# Side-chain replacements in a nanobody designed against a TusA family protein

The target is a sulfurtransferase TusA family protein from an unclassified Thiobacillus.

Target sequence: MEKKIIDARNSFCPGPLMELIAGMKAAAVGDELEVLSTEKGSASDIPEWINKVGHEVIETREEGGVWHIFVRKLK

Starting nanobody, numbered sequentially along the chain: QVQLQESGGGLVQAGGSLRLSCAASGNISDHYATGWYRQAPGKEREFVASISFFSHTSYADSVKGRFTISRDNAKNTVYLQMNSLKPEDTAVYYCAVYLIDPENAYAGDKYWGQGTQVTVSS

This is the structural model for those sequences.
């Protein structure tokens, strides 16, 4: 199990989701990924997409204008 | 293969309005996101607006309140309504389409249009 941070704070929608998808493609099953985004839409888009494709949303929180979205690759 | 066709550019007086269209054709799914970017001569391409797979919109600060992005999924077309145009909005406007395969957690292909010129005169 690996833990990986995807810094997408300089990216605009749908950029943060696209960076996560690329990271998920490279990740192994069981890996955890954290996405950093300054786009509030990421806090909706990423969880919706992760749940739709059958991965796990661990946590979403916002700190100082930065959204932190934690996910796990299940398959 | 996806083909993109931008339209709606042209010459307009400051304060005027234009609506850009980005029509997608070819092997396109119902699950895509679209972004608009612009590039003025001698400058880097910059983000303008986007509409996500789930219809969430984002705007660059310089265009908020003036530009509106919308989507017509039946026509595979995304629009950028540009109001209260300023000379600094002068640029070539590009659409980018992102195809997403929701069944496979796969970032599909990213496609760029060829661009449409917007010129705003004083």

All structures, and all verdicts on whether binding rises, falls or holds, come from computation rather than measurement.

## 1. Design F53S+F54T+D101L+P102I

The starting nanobody is the first reference, the design against which replacements are compared. In its CDR2, F54 packs against target D45, E48 and W49, and in CDR3, P102 meets target K52. Binder F53 and D101 have no stable partners.

Computed binding stays about level, and the reference is retained. T54 hydrogen-bonds to target S44 and D45, I102 still meets K52, S53 grazes E48, and L101 remains free. Binder H56 loses its bond to D45, so polar gains may simply offset losses.

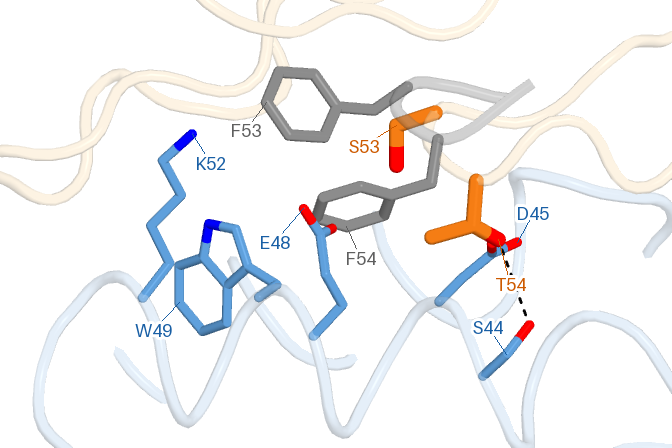
F54T and F53S near target S44, D45 and E48, with old side chains gray, new ones orange and target residues blue. Throughout, dashed lines are the polar contacts of just the one model drawn; the text goes by what most predictions agree on, which may be fewer bonds.

## 2. Design G108M

G108, in CDR3, has no side chain and only brushes target M18.

Computed binding goes up, and this design becomes the reference. M108 packs against target M18, I21 and A22, while binder P102 gains contact with W49. The flexible, nonpolar methionine probably covers a hydrophobic helix surface that glycine leaves exposed.

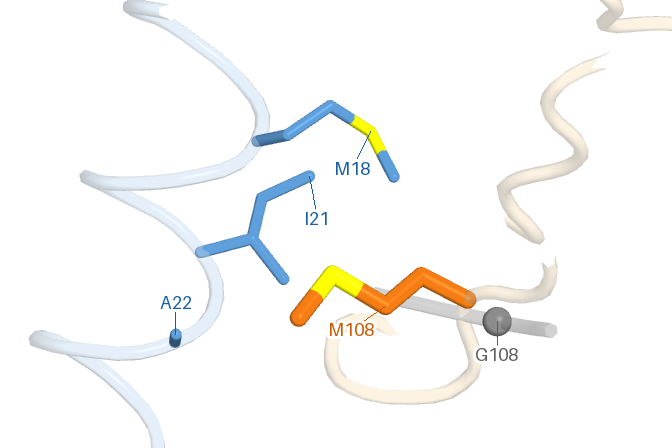
G108M beside target M18, I21 and A22.

## 3. Design S50R

S50, in CDR2, hydrogen-bonds to the backbone of target C13.

Computed binding goes down sharply, and no reliable complex emerges. A serine this close to the target backbone probably leaves too little room for a long, charged arginine.

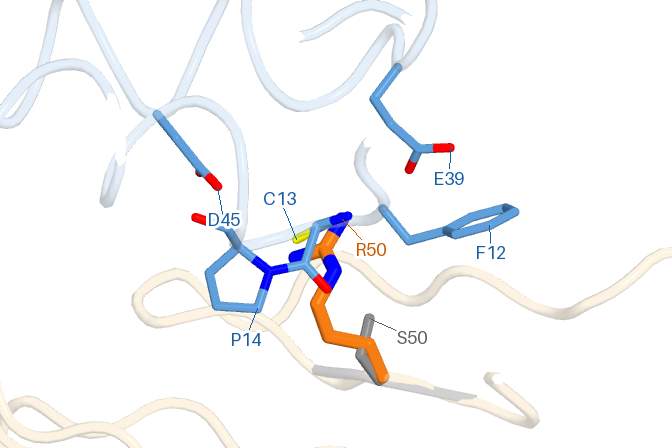
S50R, laid onto the reference pose, near target F12, C13 and P14.

## 4. Design F54M+Y106R

Binder F54 lies against target D45, E48 and W49. Y106, in CDR3, packs against target M24 and K25 and hydrogen-bonds to H55.

The pair sends computed binding up, and both replacements pass into the reference. M54 contacts target S44, D45 and E48, whereas R106 only skims I21 and K25. Binder Y32 takes over P14 and L17 from F53, which shifts to D45. This repacking may outweigh the lost tyrosine contacts, but neither replacement can be credited alone.

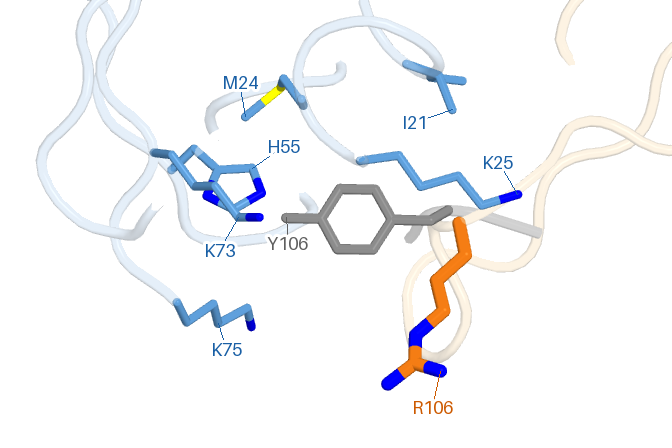
Y106R near target I21, M24, K25 and H55.

## 5. Design A33F+R106Y

A33, in CDR1, rests on target P14, and binder R106 lightly touches I21 and K25.

Here computed binding goes down. F33 reaches target C13, P14, L17 and D45, and Y106 packs against M24, K25 and W49 and bonds to H55. However, binder Y32 and M108 leave P14, and H56 loses its bond to D45. The added bulk seems to unsettle existing contacts.

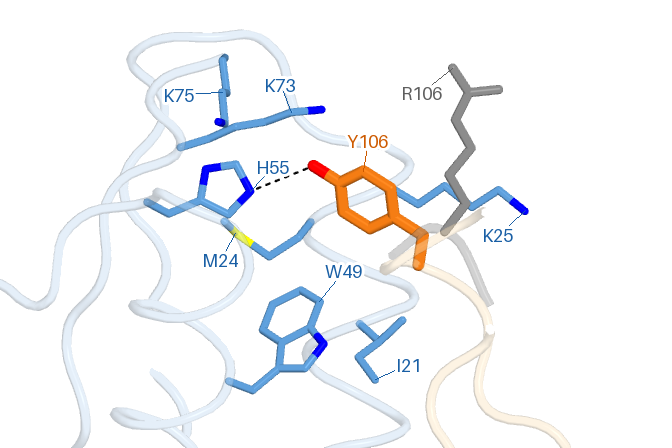
R106Y near target M24, K25, W49 and H55.

## 6. Design Y32Q+S50N+F53G+M54Q

In CDR1, Y32 covers target P14 and L17. In CDR2, S50 bonds to the target's C13 backbone, F53 packs against D45 and E48, and M54 against S44, D45 and E48.

Computed binding goes down steeply, with no dependable pose. Stripping away so much nonpolar surface while enlarging position 50 is a plausible cause, though the effects cannot be separated.

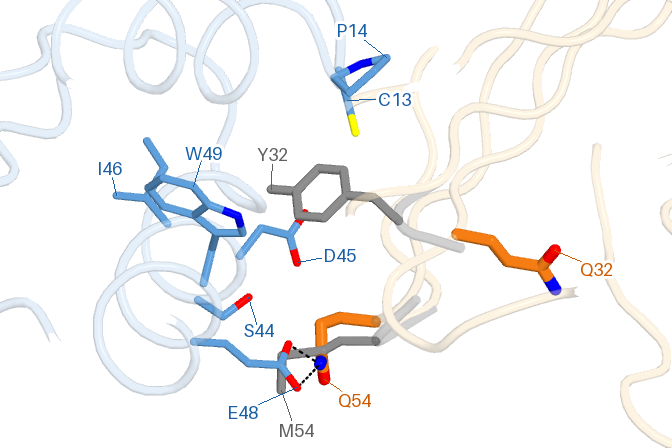
M54Q and Y32Q with target P14, S44, D45 and E48.

## 7. Design A33F+A105P

Binder A33 sits against target P14, and A105, in CDR3, against target V53.

Computed binding goes a long way down. F33 contacts target C13, P14 and L17, and P105 contacts W49 and V53. Binder Y32 loses P14 and L17, and the bond from H56 to D45 again disappears. Proline restricts the backbone and may strain CDR3, which contacts alone would not reveal.

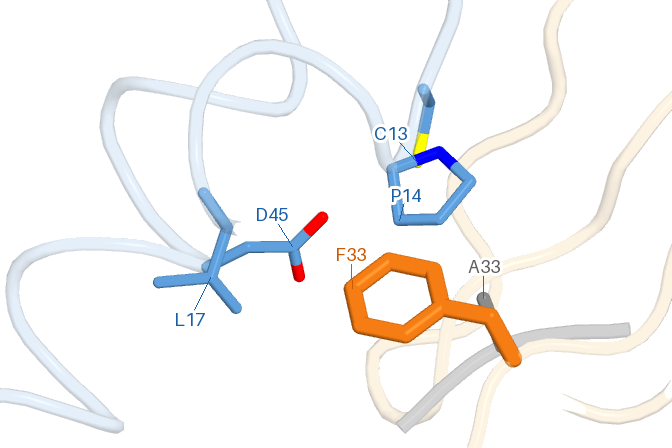
A33F beside target C13, P14, L17 and D45.

## 8. Design A33F

The replacement of binder A33, whose methyl group touches target P14, is now made alone.

Computed binding goes down. F33 spreads across target C13, P14, L17 and D45, and binder H31 gains E48 and K52. Yet Y32 is displaced and H56 loses its bond to D45, apparently the greater cost. The drop is smaller than in design 7, suggesting that A105P adds a penalty there.

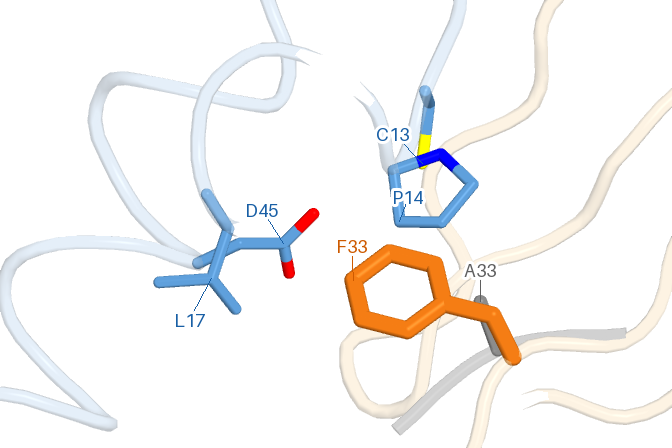
A33F with target C13, P14, L17 and D45.

## 9. Design S50F+Y59M+Y98L+M108Q

In CDR2, S50 bonds to the target's C13 backbone and Y59 grazes F12. In CDR3, Y98 packs against target P14 and M18, and M108 against P14, L17 and M18.

The result is a large step down in computed binding, without a credible pose. Crowding at position 50 could suffice, although losing the aromatic Y98 and placing polar glutamine on a hydrophobic patch may also contribute.

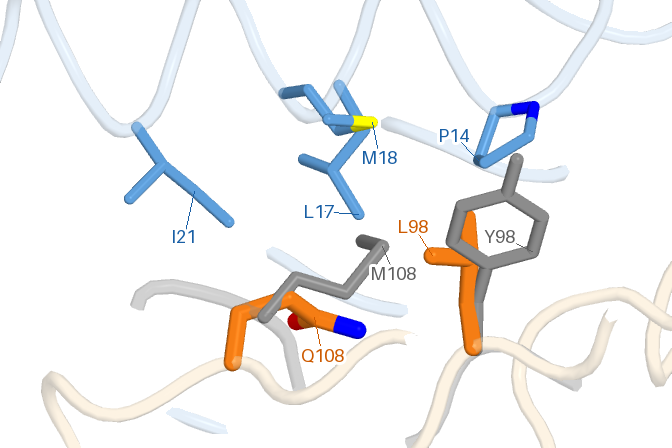
M108Q and Y98L, laid onto the reference pose, near target P14, L17, M18 and I21.

## 10. Design Y32W+Y98V

Both binder tyrosines touch target P14, with Y32 also reaching L17 and Y98 reaching M18.

Computed binding goes far down, and the nanobody's placement becomes uncertain. Aromatic rings stack well on proline. Valine may be too short to substitute, or tryptophan too large for the neighbouring space.

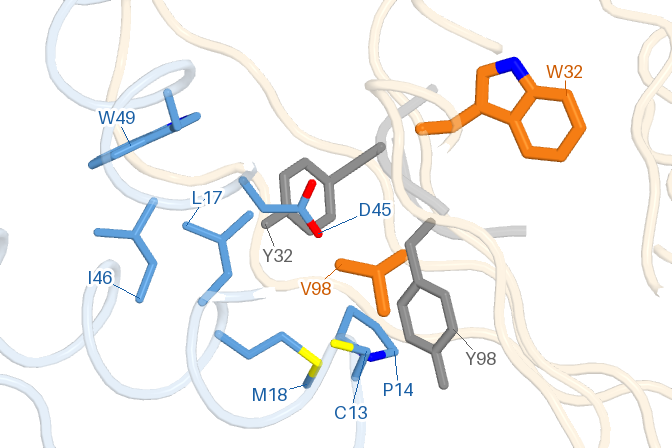
Y32W and Y98V with target P14, L17 and M18.

## 11. Design M54L+H56Y

In CDR2, M54 packs against target S44, D45 and E48, while H56 rests on G41 and hydrogen-bonds to S44 and D45.

These replacements take computed binding down. L54 keeps only target S44, and Y56 retains G41 and S44 but not the bond to D45. Weaker engagement of that aspartate is a likely reason.

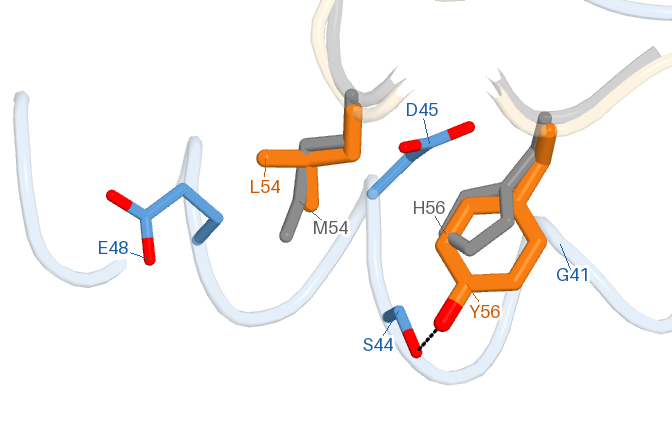
H56Y and M54L near target G41, S44, D45 and E48.

## 12. Design S52I+F53Y

S52, in CDR2, hydrogen-bonds to target D45, and the adjacent F53 lies against D45 and E48.

Computed binding goes down heavily, leaving no trustworthy pose. Isoleucine cannot bond to the carboxylate and adds branched bulk beside it. This makes S52I the likelier cause, although it is not isolated.

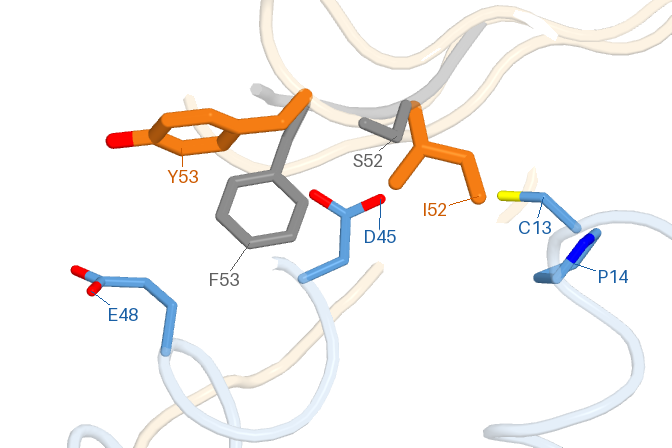
S52I and F53Y, laid onto the reference pose, near target D45 and E48.

## 13. Design Y32I+A33M+H56N+M108F

Binder Y32, A33 and M108 all touch target P14, with Y32 extending to L17 and M108 to L17 and M18. Binder H56 rests on G41 and bonds to S44 and D45.

Overall, computed binding goes down. N56 preserves the histidine's bonds and adds one to the target's G41 backbone. M33 stays on P14, but I32 keeps only L17 and F108 moves to M18 and I21. Thinner coverage of P14 may outweigh the polar gain.

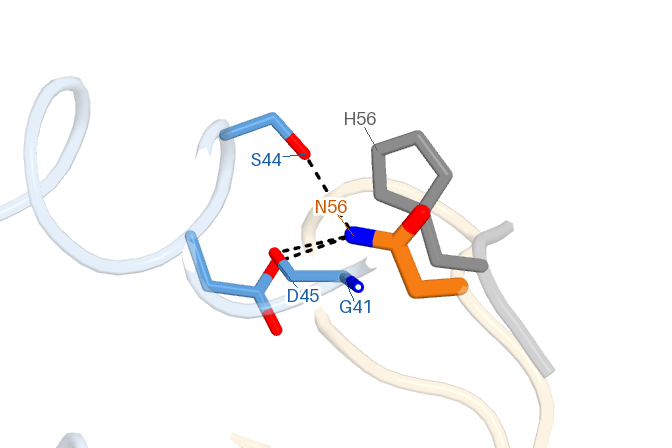
H56N beside target G41, S44 and D45.

## 14. Design F53I+A107N

Binder F53 packs against target D45 and E48, while A107, in CDR3, just reaches I21.

Again computed binding goes down. I53 finds no lasting partner, N107 hydrogen-bonds to target K25, and binder Y32 gains a bond to D45. These bonds, which compete with water, may not repay the lost ring packing.

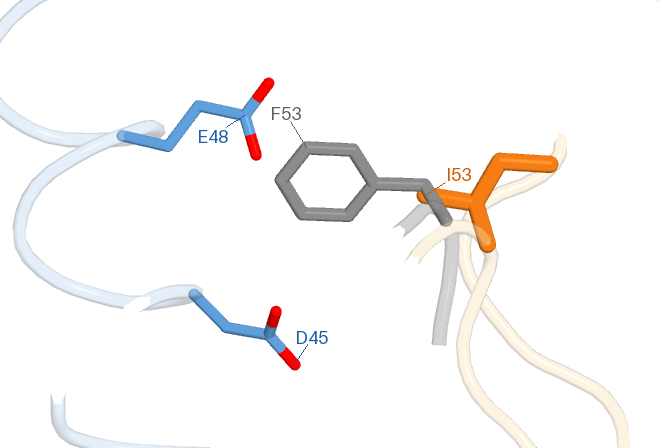
F53I near target D45 and E48.

## 15. Design A33F+H56N+I100L+R106Y

Binder A33 touches target P14, and H56 rests on G41 and bonds to S44 and D45. In CDR3, I100 packs against target I21 and W49, and R106 skims I21 and K25.

Computed binding goes up, and all four replacements enter the reference. F33 covers target C13, P14, L17 and D45, while L100 keeps W49. Y106 packs against M24 and K25 and bonds to H55 and the K75 backbone. Binder H31 gains E48, W49 and K52.

This design differs from design 5 only by H56N+I100L. N56 bonds to target S44, D45 and the G41 backbone, whereas H56 loses its D45 bond whenever F33 is present. The smaller asparagine may therefore accommodate the ring, although I100L could also contribute.

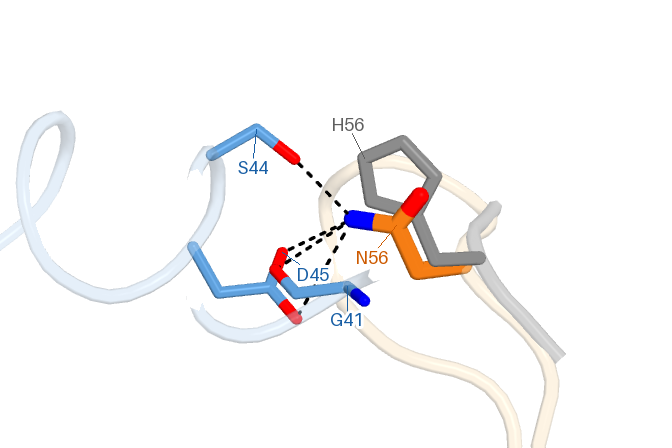
H56N with target G41, S44 and D45.

## 16. Design F53R+Y98W

Binder F53 lies against target D45 and E48, and Y98 against P14 and M18.

With this pair, computed binding goes down. R53 forms a salt bridge with target E48 but approaches the like-charged K52. W98 keeps the tyrosine's partners, while binder L100 and P102 lose W49. Repulsion or disturbed CDR3 packing could be responsible.

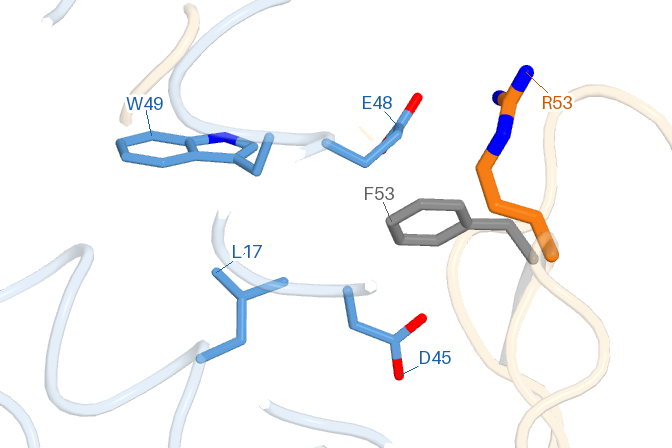
F53R near target D45, E48 and W49.

## 17. Design H31F

H31, in CDR1, hydrogen-bonds to target E48 and packs against W49 and K52.

This replacement brings computed binding down. F31 makes no stable contact, and binder P102 loses W49 and K52, although Y106 gains I21 and W49. Phenylalanine lacks the ring nitrogens that probably hold histidine against the glutamate.

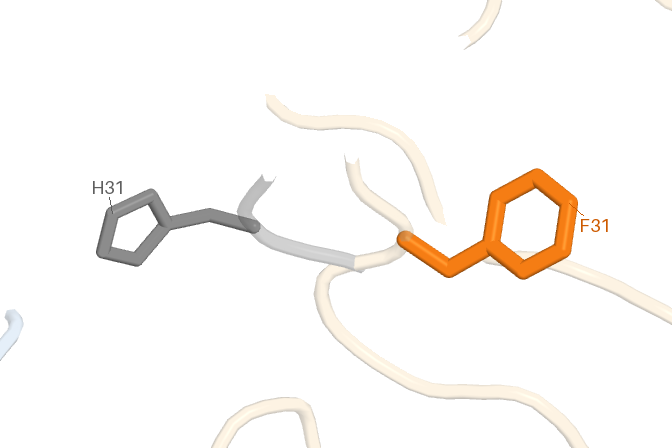
H31F, with the old binder laid onto the new pose and no target residue near enough to draw.

## 18. Design D30N

D30, in CDR1, has no persistent contact with the target.

Computed binding is essentially unchanged, and the reference stands. N30 is equally detached, so the charge here appears to matter little.

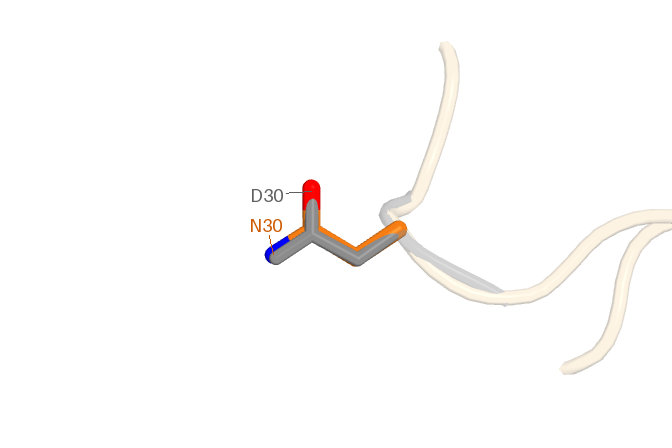
D30N, with no target residue near enough to draw.

## The resulting nanobody and what the target favors

The best design is design 15, which carries A33F+F54M+H56N+I100L+G108M, with position 106 back to tyrosine. Its computed binding is far above that of the start, and its predicted interface is moderately confident.

Final sequence: QVQLQESGGGLVQAGGSLRLSCAASGNISDHYFTGWYRQAPGKEREFVASISFMSNTSYADSVKGRFTISRDNAKNTVYLQMNSLKPEDTAVYYCAVYLLDPENAYAMDKYWGQGTQVTVSS

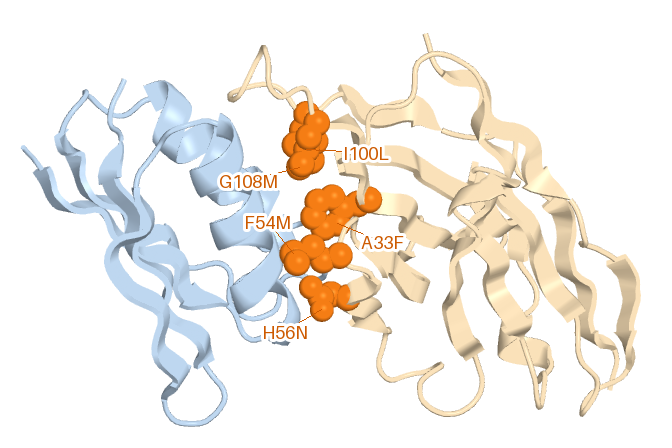
The final complex, with the target pale blue, the binder pale orange and side chains that differ from the start as orange spheres.

The predictions favor nonpolar coverage of target P14, L17, M18 and I21, supplied by binder F33, Y98 and M108. Methionine at 108 is the only gain traced to a single replacement, and phenylalanine at 33 is favored only alongside N56 and L100. Binder F47 covers target F12, L100, P102 and A105 cover W49, K52 and V53, and Y106 combines packing on M24 and K25 with hydrogen bonding.

Polar sites favor compact hydrogen-bonding side chains: binder S50 for the target's C13 backbone, S52 and N56 for D45, S58 for E39, and H31 for E48. Binder F53 and M54 pack alongside them.

The predictions argue against enlarging binder position 50 or removing the polar ring at 31. Less directly, they disfavor bulk at 52, a smaller nonaromatic residue at 98, proline at 105, and any added contact that costs a hydrogen bond to target D45.